# Editing a minibinder against a B30.2/SPRY domain

The target was a B30.2/SPRY domain-containing protein from Durocryptodira.

Target sequence: MEQLLFSPAGFSLSAEDVTLDPDTAHPSLTLSKDRRSVTATNTRLALANHPGRFDIYSCVLGSAGYISGMHYWDVEVAGTGGWALGVTRESASRKGWFNFSPEQGTLAIQLSMGQYREVTAEWSPLDLPQSPSKIRVYLDYEGGVVCFYDADTMALIHAFTSSFQGKIYPFFWGDGELEGVGGCRLPAVR

Starting binder sequence: QTIKQMINMTFNKQHVVKRDYRMVKQKRKDNEGSEIYDELKQEEKELKELLDELEEIFDELMEMLQ

A model of the two together, with the target as the first chain:
Amino acid sequence: MEQLLFSPAGFSLSAEDVTLDPDTAHPSLTLSKDRRSVTATNTRLALANHPGRFDIYSCVLGSAGYISGMHYWDVEVAGTGGWALGVTRESASRKGWFNFSPEQGTLAIQLSMGQYREVTAEWSPLDLPQSPSKIRVYLDYEGGVVCFYDADTMALIHAFTSSFQGKIYPFFWGDGELEGVGGCRLPAVR
Amino acid sequence: QTIKQMINMTFNKQHVVKRDYRMVKQKRKDNEGSEIYDELKQEEKELKELLDELEEIFDELMEMLQ
């Protein structure tokens, strides 16, 4: 019933205006011109090599990283493909094969093959009462907390605790569509 | 190292191979009648076989976790 992170001490938080960083995007991803939508495609873009670009996993990061404060952004999830979303450390791996986990610097939830899961070594399923169309990601840097909510109902989906150091970026992983349009969209902040 | 870590890595590899399979399959369809069609068809077959192997490994690892 009560959600302490939703209604802190009389403060009103405004949504972050998150955009995607094309220099980090795997070549299988297409970003919209306004850098607010990402979809996986069945074609590989001819992109210049970049030290910060994912080269195995179909991932992309937000353009701005955070080193303090409380932030949230909403992610619209659509289509039939899988996804993962959350946050990652600036120092986390981007090249080659590795596992995604909190220990490796990524705090995320995923939908794959119809099943919601935490992105952890335990790989625990998440049992949601309904499929969210919009997910709110909340970061409390000093508090060491990342929470995920169904943005329409504000029901808590999952939370991580961690000790943050360095920049923390919005993180997205797309599975791609075989026959349809899907992906993640970051609504413009007004 | 652990069975859970092996499951996680296998799952991630399935994700990547499935993506590559879809990309090669689409490229093959787009090049029907071309000189590269047979190469693409062979690559598609190899990726499908790898994906099938990864599914078997994943299933075995999941049973071991029980």

Nothing here was measured: every structure and outcome is a computed prediction.

## K4Y

The first design put tyrosine in place of the binder's Lys4, which rested against the target's Glu122 from the first helix. Taken alone, the K4Y variant was predicted to bind about as tightly as the start, which remained the running best. The ring only grazed the target's Ala121 and Glu122, suggesting that the lysine's packing contributed little in this pose.

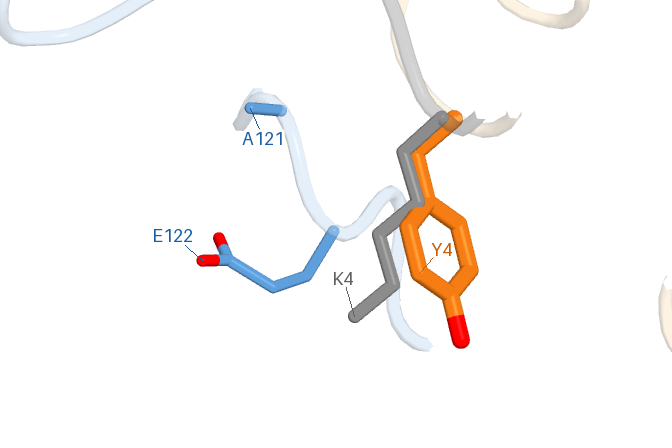
K4Y beside target Ala121 and Glu122, with the old side chain gray, the new one orange and target residues blue. These views use one predicted model apiece and draw its polar contacts as dashes; a bond that most other predictions lack is treated as absent in the text.

## I7A, N8H, R19Y and F58W

The binder's Ile7 and, on the second helix, Phe58 both leaned on target Trp123. Its Asn8 touched target Asn99, and its Arg19 hydrogen-bonded to the target's His26, Ser58 and Ile56 backbone. Together, the four substitutions sharply reduced predicted affinity. No reliable pose emerged, so the contacts cannot say which edit was responsible.

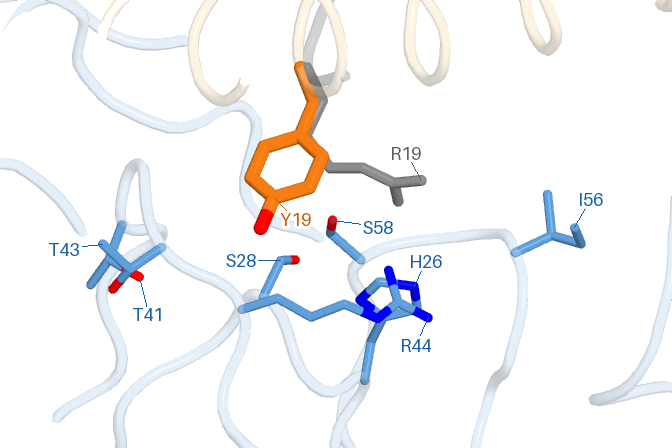
R19Y, laid onto the earlier pose, near target His26, Arg44, Ile56 and Ser58.

## F11Y, N12S, K13I and R19K

This design changed the binder's Arg19 along with its Phe11, Asn12 and Lys13. On the target, the phenylalanine met Ser112 and Trp123, the asparagine Tyr57, and the lysine Trp97. In silico, affinity declined steeply relative to the running best. Again the binder could not be placed with confidence. Lysine may be unable to reproduce arginine's spread of hydrogen bonds, but that edit was not isolated.

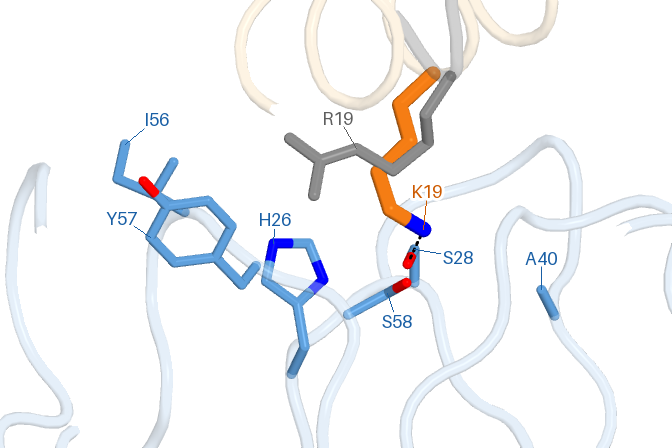
R19K near target His26, Ile56 and Ser58.

## M9Q

The binder's Met9 lay against the target's loop residues Phe98 and Asn99, with a backbone hydrogen bond to the latter. After M9Q, the binder was predicted to bind much more tightly, and this became the running best.

Glutamine only brushed target Asn99, but its neighbors gained contacts. Binder Lys4 formed a backbone-to-backbone hydrogen bond with target Trp123, binder Gln5 met target Glu122, and binder Asn8 left target Asn99 to bond with the backbone of target Thr120. Releasing one loop probably let the helix settle against another.

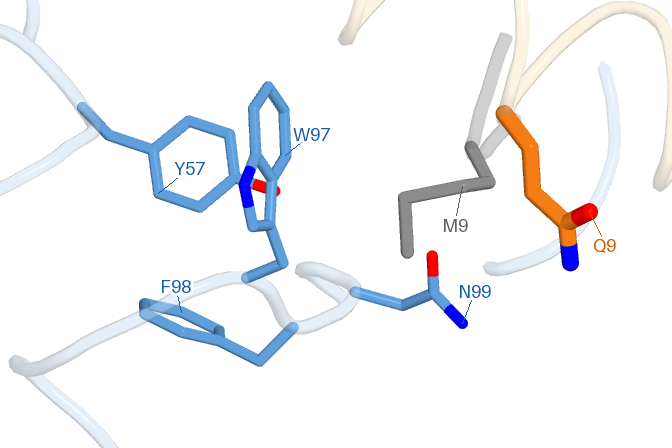
M9Q beside target Trp97, Phe98 and Asn99.

## N8R

Arginine next replaced the binder's Asn8, which now hydrogen-bonded to the target's Arg117 and its Thr120 and Ala121 backbone. For the binder carrying N8R, modelled association was strongly disfavored relative to the running best. Arginine reached the target backbone at Phe100 and Thr120, but the bond between binder Lys4 and target Trp123 disappeared. The longer side chain may have displaced the helix.

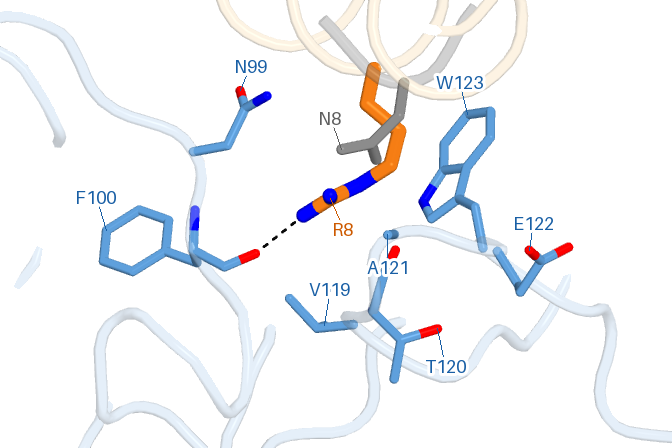
N8R among target Phe100, Thr120, Ala121 and Trp123.

## N8L

Leucine offered a nonpolar side chain of roughly similar size to the binder's hydrogen-bonded Asn8. Grafting N8L onto the running best greatly loosened its predicted grip. Leucine touched target Trp123, while the asparagine's hydrogen bonds and binder Lys4's backbone bond were lost. Hydrophobic contact was apparently a poor trade beside exposed loop backbone.

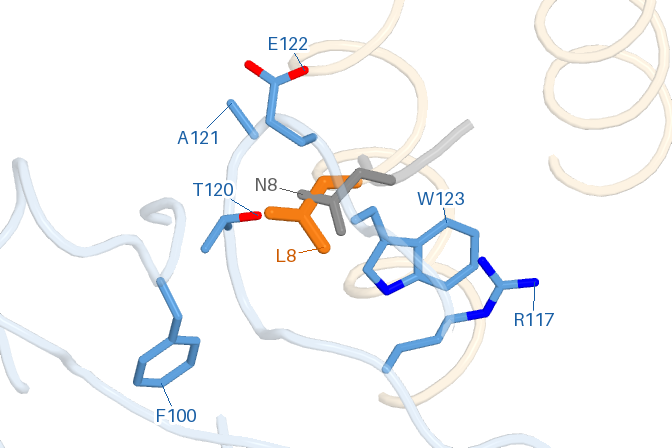
N8L near target Arg117, Thr120, Ala121 and Trp123.

## Q9F

Phenylalanine replaced the binder's Gln9, which scarcely reached target Asn99. Taken alone, the Q9F variant was expected to bind far less tightly than the running best. The ring settled on the target's Trp97 and Asn99, but the binder lost backbone bonds to target Trp123 and Ala121. Like methionine, a large nonpolar residue here may draw the helix away from those partners.

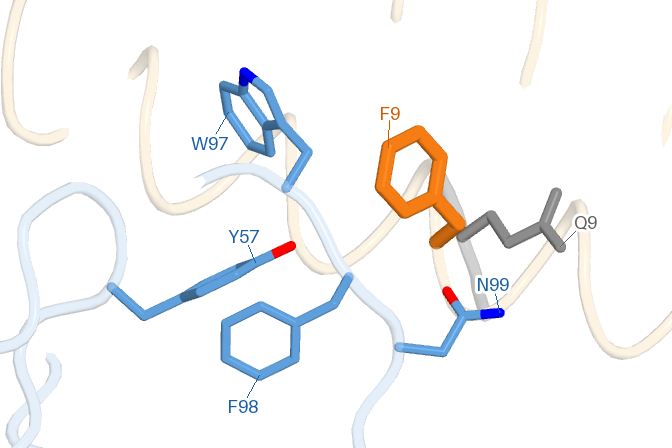
Q9F beside target Trp97, Phe98 and Asn99.

## N8F

This design swapped the binder's Asn8, with its bonds to target Arg117, Thr120 and Ala121, for an aromatic ring. The N8F substitution greatly reduced computed affinity. Phenylalanine lay against the target's Val119, Thr120 and Trp123, and binder Lys4 again lost its backbone bond. With the arginine and leucine results, this suggested that the position needs to be both compact and polar.

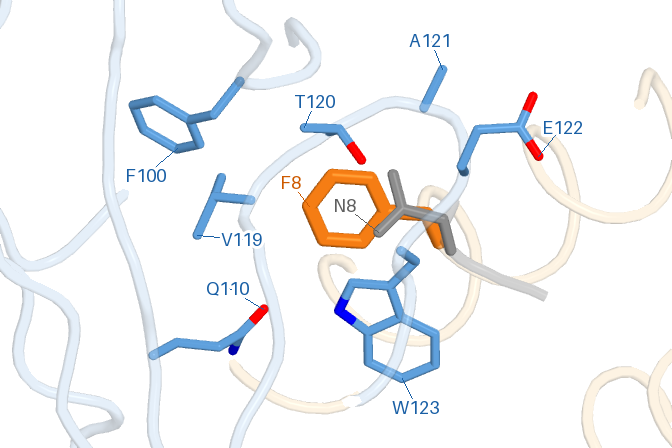
N8F among target Val119, Thr120 and Trp123.

## M23I

Farther along the first helix, the binder's Met23 spread across the target's Ser28, Asn42, Thr43 and Arg44. In silico, the M23I variant's affinity improved over the running best, and the edit was carried forward with M9Q. Isoleucine touched only target Asn42 and Arg44. The contacts alone do not explain the gain, though a shorter, branched side chain may give up less flexibility on binding.

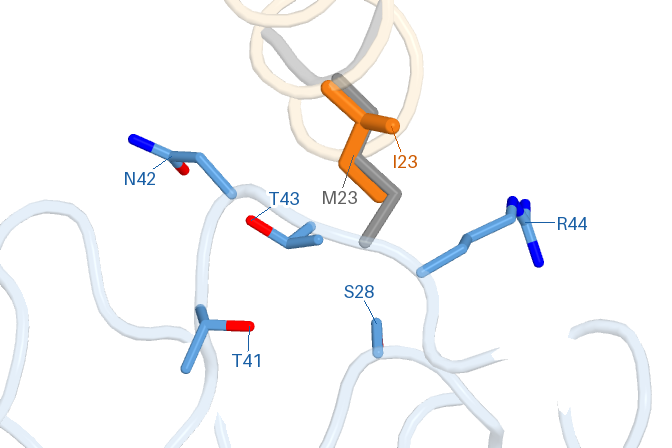
M23I beside target Ser28, Asn42, Thr43 and Arg44.

## I23H

Histidine then took the place of binder Ile23 against target Asn42 and Arg44. After I23H, the binder was predicted to bind more loosely. Histidine kept contact with target Arg44 and added a hydrogen bond to the backbone of target Asn42. That bond perhaps did not repay the cost of stripping water from a polar ring.

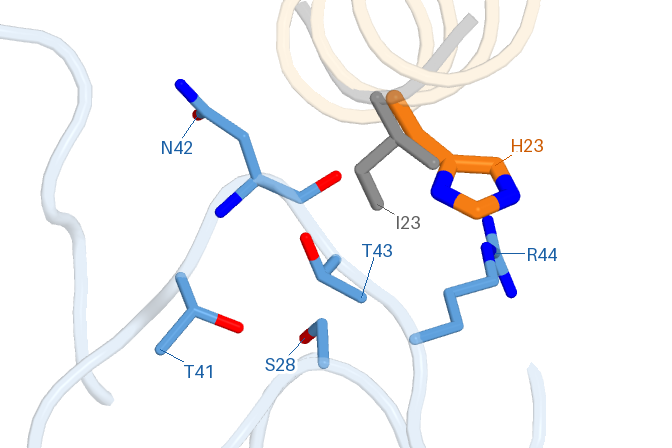
I23H beside target Asn42 and Arg44.

## K4Y on the M9Q and M23I background

The binder's Lys4 still rested on target Glu122, but now also had its backbone bond to target Trp123. For the binder carrying K4Y, predicted association was strongly disfavored relative to the running best. Tyrosine stayed against target Glu122, but the backbone bond vanished, as did binder Asn8's bond to target Ala121. The same edit had been neutral earlier, plausibly because the starting pose had no such bond at position 4 to lose.

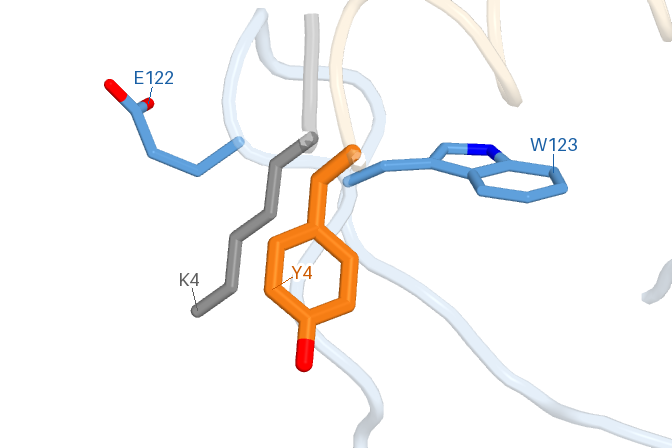
K4Y beside target Glu122 and Trp123.

## Q9N, F11A, Q14V and H15Y

The binder's Phe11 covered the target's Ser112, Met113, Arg117 and Trp123, while its His15 touched target Trp173 and bonded to target Asp175. Its Gln9 grazed target Asn99, and its Gln14 had no consistent partner. Grafting all four edits onto the running best improved its modelled grip, and all were kept.

Binder Tyr15 lay against the target's Ser112, Met113, Trp173 and Asp175 and hydrogen-bonded to the Met113 backbone. Binder Ala11 retained only target Met113, while binder Asn9 and Val14 made little or no contact. Elsewhere, binder Met62 reached target Trp123. Shrinking position 11 may have made room for the tyrosine, though no single edit can be credited.

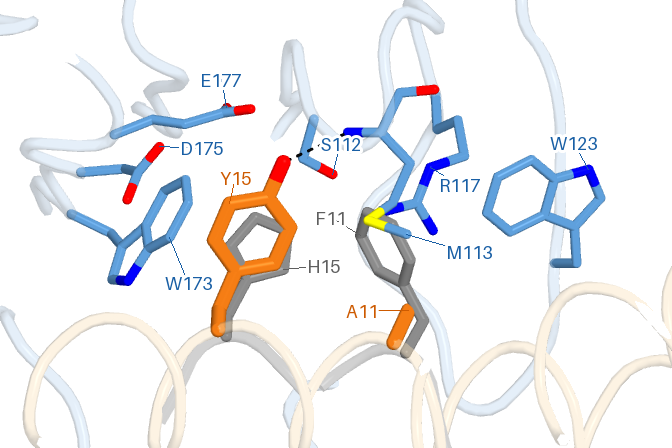
H15Y and F11A near target Ser112, Met113, Trp123, Trp173 and Asp175.

## I7R

Arginine replaced the binder's Ile7, which sat against target Trp123. Taken alone, the I7R variant was predicted to bind about as tightly as the running best, and it was not kept. Arginine preserved that contact and bonded to the target backbone at Ala121 and Glu122. However, binder Lys4 and Asn8 lost their bonds to target Trp123 and Thr120, respectively, so gains and losses may have cancelled.

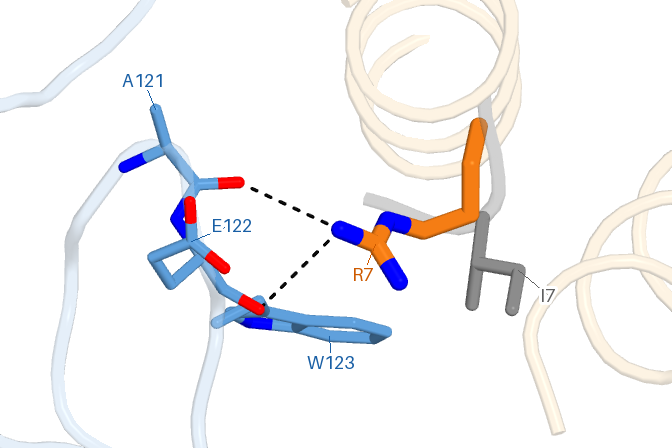
I7R beside target Ala121, Glu122 and Trp123.

## I7V, R19M, I23M and Q26M

These edits changed binder Ile7 on target Trp123, binder Ile23 and Gln26 on target Asn42, and binder Arg19, still bonded to target His26, Ile56 and Ser58. The combined substitutions sharply reduced predicted affinity and left no dependable pose. Methionine cannot supply arginine's hydrogen bonds, and reversing M23I may have added to the cost.

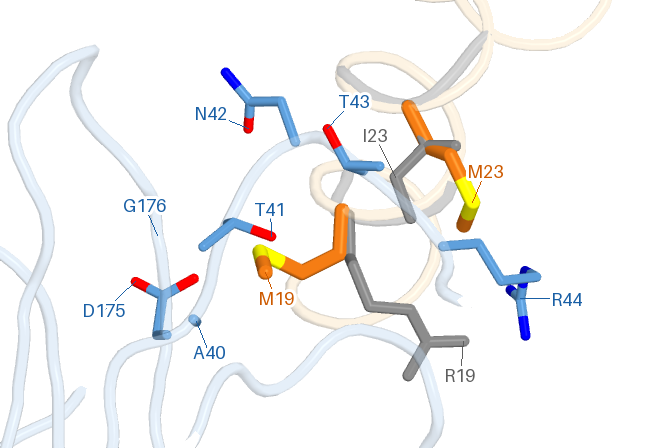
R19M and I23M, laid onto the earlier pose, near target Asn42, Arg44 and Asp175.

## I23R

Arginine replaced the binder's Ile23 beside target Asn42 and Arg44. In silico, the I23R variant's affinity declined relative to the running best. The new side chain touched both residues and target Thr43, but binder Asp20 lost its salt bridge to target Arg44. Hydrogen bonds from binder Arg19 to target His26 and binder Arg22 to target Asn42 also went. Extra positive charge probably unsettled this arginine-rich patch.

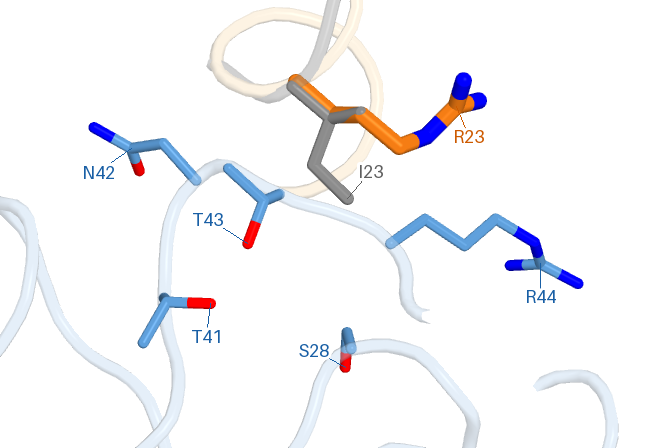
I23R beside target Asn42, Thr43 and Arg44.

## The resulting binder

The best design overall differed from the start by M9N, F11A, Q14V, H15Y and M23I. It was predicted to bind far more tightly, with a confidently modelled interface.

Final sequence: QTIKQMINNTANKVYVVKRDYRIVKQKRKDNEGSEIYDELKQEEKELKELLDELEEIFDELMEMLQ

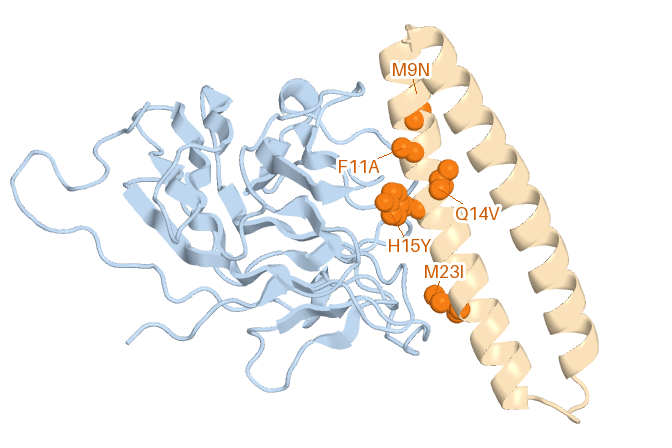
The final complex, with the target pale blue, the binder pale orange and side chains that differ from the start as orange spheres.

The predictions favored an interface carried by the binder's first helix. At one end, they favored Lys4 and a compact, polar Asn8 bonding to the target's Thr120–Trp123 loop, with a modest polar residue at position 9. The binder's nonpolar Ile7, Phe58 and Met62 gathered around target Trp123.

In the middle, they favored binder Tyr15 against target Met113 and Trp173 with a small Ala11 alongside, although these arrived within a group of edits. Binder Arg19 looked worth preserving, since every design without it lacked a reliable pose, albeit always with other edits present. At position 23, branched, nonpolar isoleucine suited target Asn42 and Arg44 best.

The predictions disfavored long or nonpolar side chains at binder position 8, bulky nonpolar ones at 9, histidine or arginine at 23, and tyrosine at 4 once the backbone bond there had formed.